Researcher: The target is the C-type lectin domain of bovine mannose-binding protein C.

Its sequence: VGKKAFFTNGKKMPFNEVKTLCAQFQGRVATPMNAEENRALKDLVTEEAFLGITDQETEGKFVDLTGKGVTYQNWNDGEPNNASPGEHCVTLLSDGTWNDIACSASFLTVCE

The starting antibody Fv: VH: EVQLVQSGAEVKKPGSSVKVSCKASGGNFRYLEISWVRQAPGQGLEWMGGIILLFGTINYAQKFQGRVTITADESTSTAYMELSSLRSEDTAVYYCARDLPRFAVIGDDEASWGQGTLVTVSS VL: NFMLTQPHSVSESPGKTVTISCTRSSGSIGSSYVYWYQQRPGSAPTTVIYRNSNRQSGVPDRFSGSIDSSSNSASLTISGLKTEDEADYYCQSLDSSTEAEVFGGGTKLTVL

Where does the antibody sit?

Modeller: Along the target strand from Ala5 to Thr8, its flanking loops, and a neighbouring surface that includes Phe25 and residues between Glu36 and Thr46. Structures and outcomes alike are computed rather than measured, with each effect drawn from comparing the scores of predicted interfaces. Numbering is sequential along each chain. Antibody residues are marked heavy or light, and the rest are the target's.

Researcher: What does heavy Arg102His do?

Modeller: The arginine, in CDR-H3, makes a backbone-to-backbone hydrogen bond with Thr8. The mutant is predicted to bind better and becomes the best design so far. Histidine makes the same bond, so the contacts don't explain the gain.

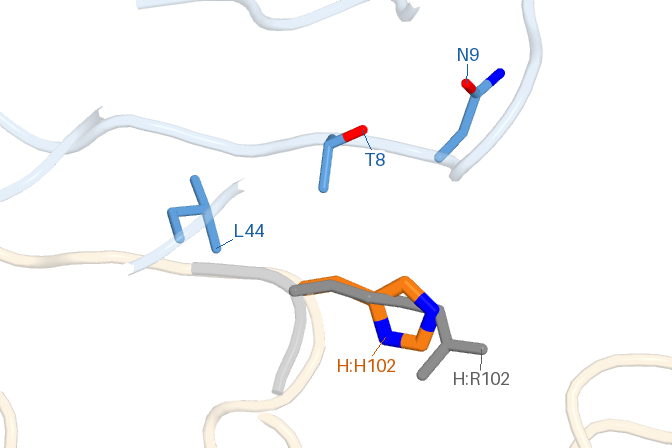
Heavy Arg102His beside Thr8, Asn9 and Leu44, with the old side chain gray, the new one orange and target residues blue. Each close-up shows one of several predicted models, with close polar atoms joined by dashes; the description keeps to bonds found in a majority of the models.

Researcher: And heavy His102Asp/light Arg51Thr?

Modeller: The histidine holds that bond to Thr8, while light Arg51, in CDR-L2, grazes Asp43 and Leu44. Computed binding goes down sharply, and neither replacement is kept. The antibody cannot be placed reliably, so there are no new contacts to read. Adding negative charge and removing positive charge may be costly at a site with several acidic residues, but the two effects can't be separated.

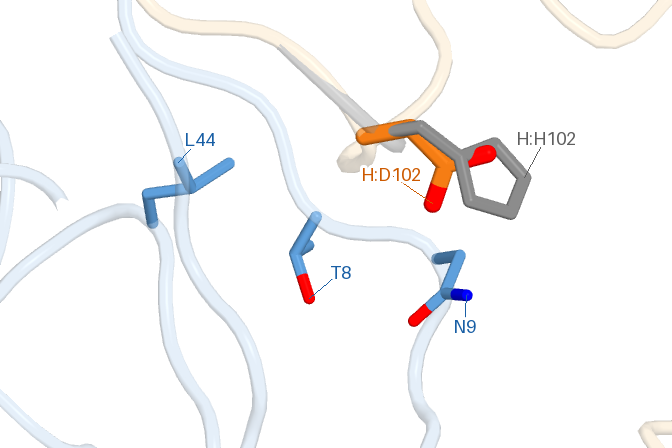
Heavy His102Asp with target Thr8, Asn9 and Leu44.

Researcher: What about heavy Phe103Ile?

Modeller: This CDR-H3 phenylalanine rests against Phe7. The mutant is about level by the score, so phenylalanine stays. Isoleucine also meets Phe7, and light Tyr33 gains packing against Asp43. An aromatic ring seems unnecessary for this hydrophobic contact.

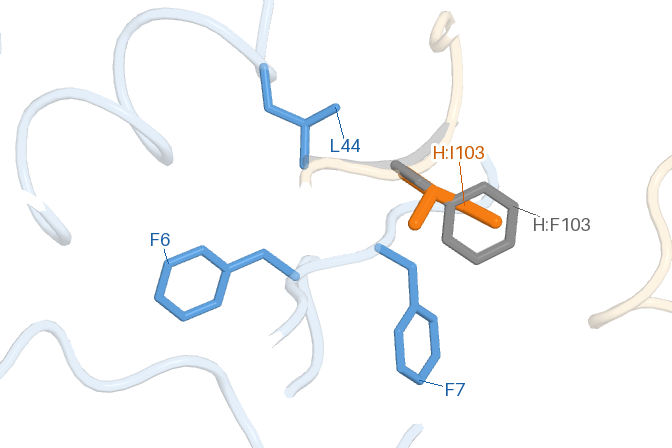
Heavy Phe103Ile with target Phe6, Phe7 and Leu44.

Researcher: How does light Tyr33His fare?

Modeller: The tyrosine, in CDR-L1, hydrogen-bonds to the Asp43 backbone and lies against Thr46. Computed binding goes up, and the replacement is carried forward. Histidine keeps both contacts and adds Leu44. Light Ser31 also gains a backbone hydrogen bond to Thr46, and light Arg51 settles against Asp43. The smaller ring probably lets the light chain sit closer.

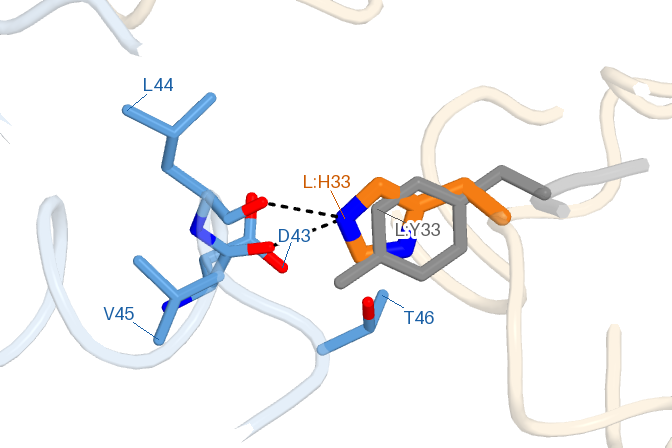
Light Tyr33His with target Asp43, Leu44, Val45 and Thr46.

Researcher: What happens with heavy Tyr31Ala/His102Gln?

Modeller: The tyrosine, in CDR-H1, covers Ala5, and the histidine now leans on Thr8 and Asn9 besides making its backbone bond. This mutant is far inferior by the score and is set aside. Alanine has no stable target contact, glutamine keeps only the backbone bond, and light Ser31 loses its bond to Thr46. Lost packing is the likely cost, though neither replacement can be singled out.

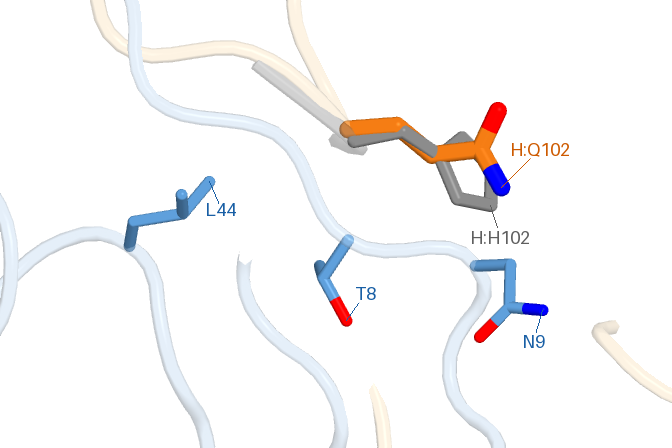
Heavy His102Gln with target Thr8, Asn9 and Leu44.

Researcher: And heavy His102Tyr/Phe103Val?

Modeller: The histidine contacts Thr8 and Asn9, and the phenylalanine Phe7. Predicted binding hardly moves, so the pair is not adopted. Tyrosine and valine preserve those contacts, including the backbone bond, and light Arg51 gains Leu44. Another ring followed by a smaller hydrophobic residue apparently does the same job.

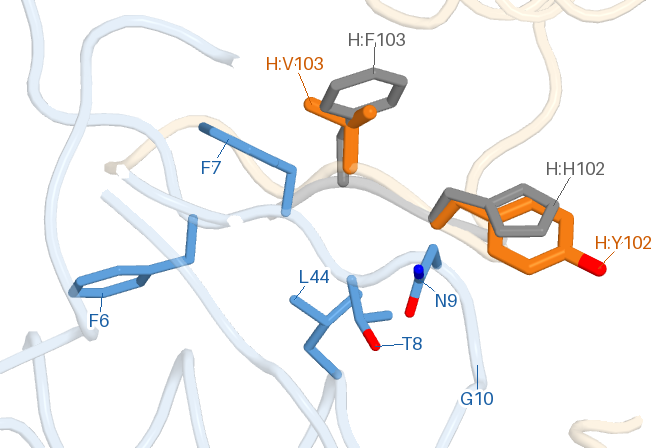
Heavy His102Tyr/Phe103Val with target Phe6 through Gly10 and Leu44.

Researcher: What of heavy Phe103Ile/Ile106Val?

Modeller: The phenylalanine sits on Phe7. Further along CDR-H3, the isoleucine pairs backbones with Lys4 and packs against Lys4, Glu36 and Glu37. The mutant is superior by the score, and both replacements join the best design so far. Heavy Ile103 only brushes Phe6, Phe7 and Leu44, while heavy Val106 retains its predecessor's contacts and adds Phe6. Two smaller side chains may seat the loop more snugly. Heavy Phe103Ile alone makes little difference in the earlier background, so the gain could come from valine or from the combination.

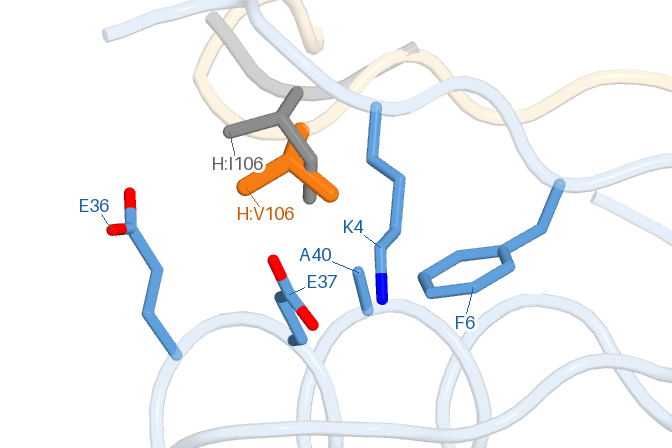
Heavy Ile106Val with target Lys4, Phe6, Glu36, Glu37 and Ala40.

Researcher: What does heavy Leu100Ala change?

Modeller: This CDR-H3 leucine only skims Leu44. Computed binding is much the same, and leucine stays. Alanine skims it too, while light His33 trades packing on Leu44 for a hydrogen bond to its backbone. The leucine side chain seems to contribute little to the interface.

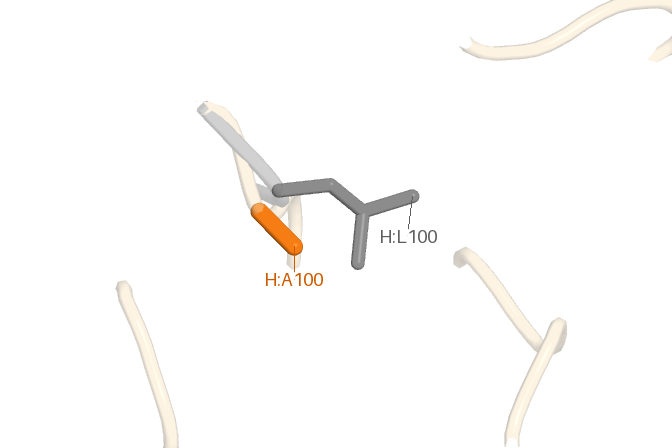
Heavy Leu100Ala, with no target residue near enough to draw.

Researcher: And heavy Gly107Leu?

Modeller: The glycine, also in CDR-H3, has a glancing contact with Glu36. The mutant is predicted to bind far worse and is dropped. Leucine just reaches Phe6, and heavy Val106 loses its packing on Glu36. The loop may need glycine's small size or its backbone freedom here.

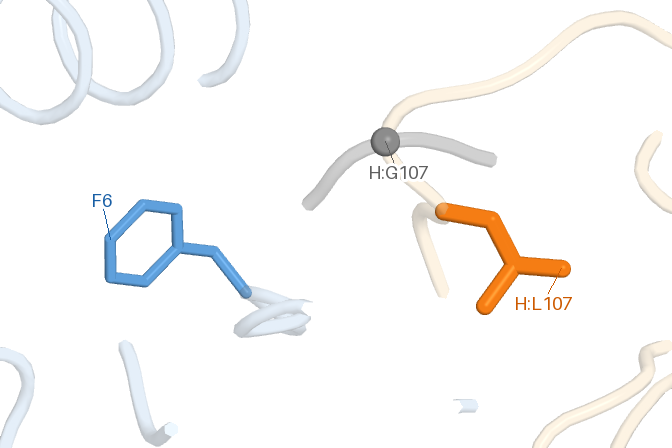
Heavy Gly107Leu near target Phe6, with the old binder laid onto the new pose.

Researcher: How about heavy Leu54Tyr?

Modeller: The leucine, in CDR-H2, lies on Phe7. The score shows no real difference, so leucine remains. Tyrosine reaches Phe7, Phe25 and Cys111. In addition, heavy Arg30 bonds to the Phe25 backbone, heavy Tyr31 meets Phe7, and heavy Phe55 meets Cys111. More contacts need not mean better predicted binding, and why these bring nothing is unclear.

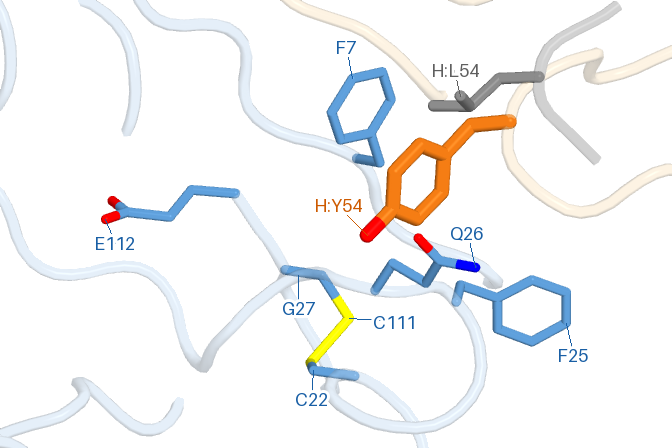
Heavy Leu54Tyr with target residues including Phe7, Phe25 and Cys111.

Researcher: What comes of heavy Ile103Phe/light Ser28Asn?

Modeller: The isoleucine brushes Phe6, Phe7 and Leu44, while the serine, in CDR-L1, has no lasting target contact. Computed binding goes down, and both are left as they were. Phenylalanine packs against Phe7 again, and asparagine likewise finds no steady partner. The ring may fit less well alongside heavy Val106, but an indirect effect of the asparagine is also possible.

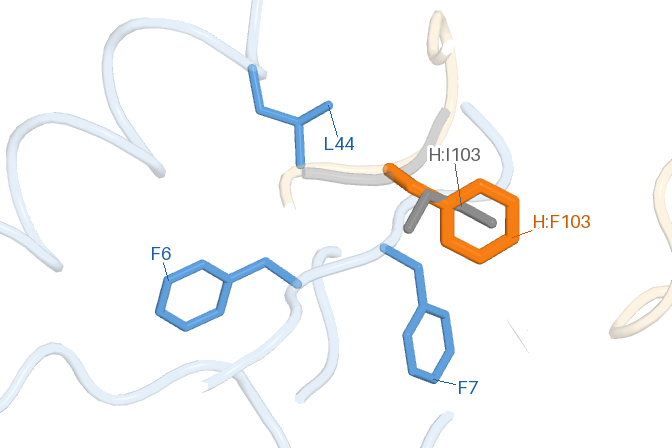
Heavy Ile103Phe with target Phe6, Phe7 and Leu44.

Researcher: And heavy Phe55Tyr?

Modeller: This CDR-H2 ring nestles against Phe7, Thr8, Asn9 and Phe25. By the score the mutant is inferior, so phenylalanine stays. Tyrosine hydrogen-bonds to the backbones of Thr8 and Asn9 and keeps the packing except on Thr8. Those bonds may not repay the cost of stripping water from the hydroxyl.

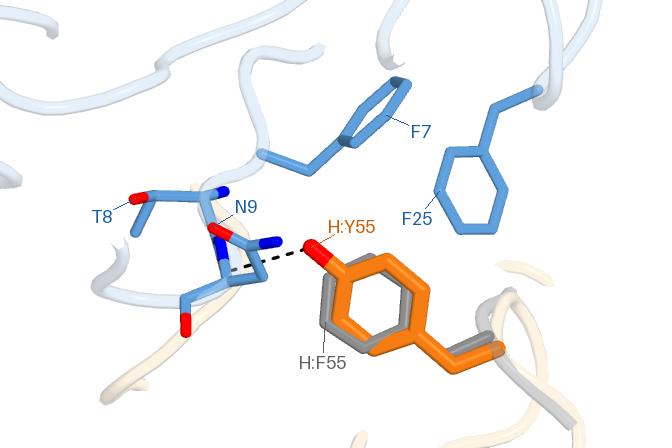
Heavy Phe55Tyr with target Phe7, Thr8, Asn9 and Phe25.

Researcher: What about heavy Pro101Glu?

Modeller: The proline, in CDR-H3, makes faint contact with Thr8 and Leu44. The mutant is predicted to bind better and becomes the best design so far. Glutamate merely grazes Leu44, and light Ser31 loses its bond to Thr46, so the contacts offer no explanation. Removing proline's constraint might let the neighbouring backbone align with the target strand more easily.

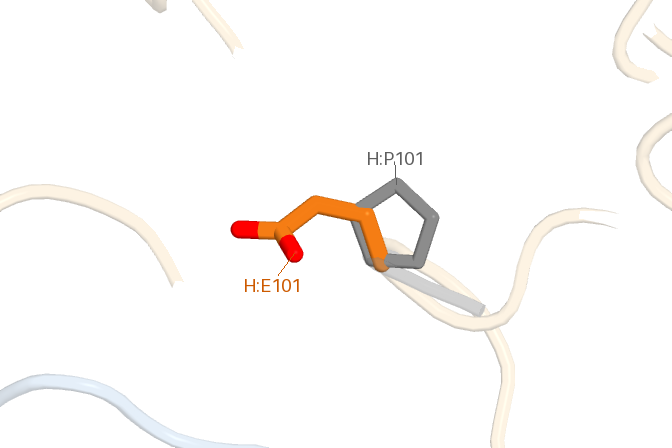
Heavy Pro101Glu, with no target residue close enough to show.

Researcher: How does light Gly30Gln do?

Modeller: This CDR-L1 glycine is marginally in touch with Thr46. Computed binding holds about steady, and glycine is retained. Glutamine's contact is just as slight, suggesting that its side chain mostly faces solvent.

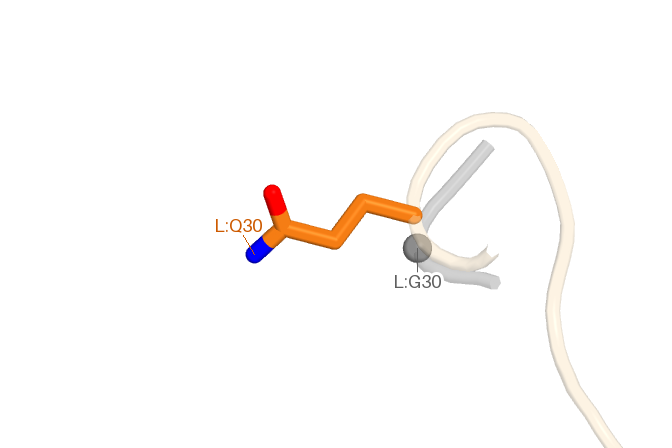
Light Gly30Gln, with no target residue within drawing range.

Researcher: And heavy Tyr31Trp?

Modeller: The tyrosine rests on Ala5. The two designs are roughly equal by the score, so tyrosine stays. Tryptophan spreads over Lys3, Lys4 and Ala5, but covering Ala5 with either ring may be enough.

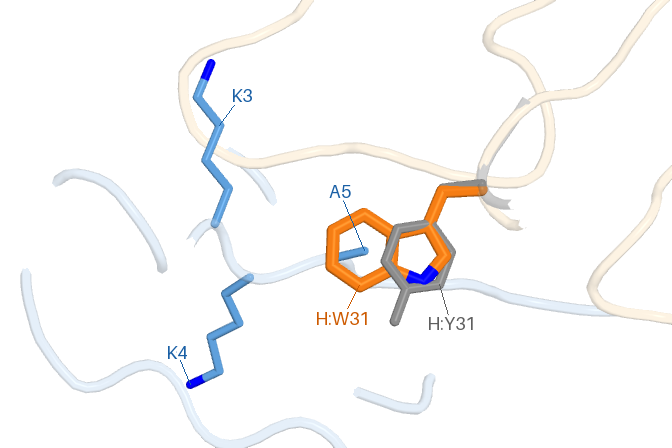
Heavy Tyr31Trp with target Lys3, Lys4 and Ala5.

Researcher: Which design is best overall?

Modeller: The one with heavy Pro101Glu/Arg102His/Phe103Ile/Ile106Val and light Tyr33His. It is predicted to bind far better than the start, and its interface is modelled with confidence.

Its sequence: VH: EVQLVQSGAEVKKPGSSVKVSCKASGGNFRYLEISWVRQAPGQGLEWMGGIILLFGTINYAQKFQGRVTITADESTSTAYMELSSLRSEDTAVYYCARDLEHIAVVGDDEASWGQGTLVTVSS VL: NFMLTQPHSVSESPGKTVTISCTRSSGSIGSSHVYWYQQRPGSAPTTVIYRNSNRQSGVPDRFSGSIDSSSNSASLTISGLKTEDEADYYCQSLDSSTEAEVFGGGTKLTVL

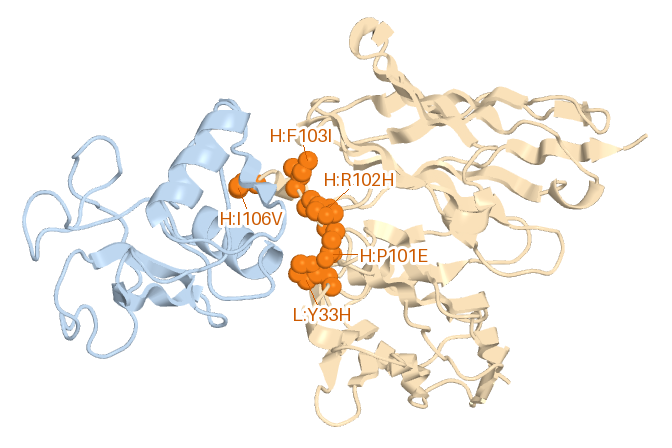
The whole final complex, with the target pale blue, the binder pale orange and side chains that differ from the start as orange spheres.

Researcher: So what does this target want from a binder?

Modeller: The predictions favor a CDR-H3 that pairs with the target backbone, heavy His102, Ala104 and Val106 bonding to Thr8, Phe6 and Lys4 respectively. Within that loop they favor glutamate over proline at heavy 101, histidine or perhaps tyrosine at heavy 102, and compact hydrophobic residues together at heavy 103 and 106. Around it, they favor an aromatic heavy 31 on Ala5, leucine or tyrosine at heavy 54 on Phe7, phenylalanine at heavy 55 against Phe7 and Phe25, and histidine at light 33 beside Asp43, Leu44 and Thr46.

They argue against bulk at heavy Gly107 and a hydroxyl on heavy Phe55. On the evidence of paired replacements, they also disfavor removing the rings at heavy 31 and 102 together, or making heavy 102 acidic while giving up light Arg51.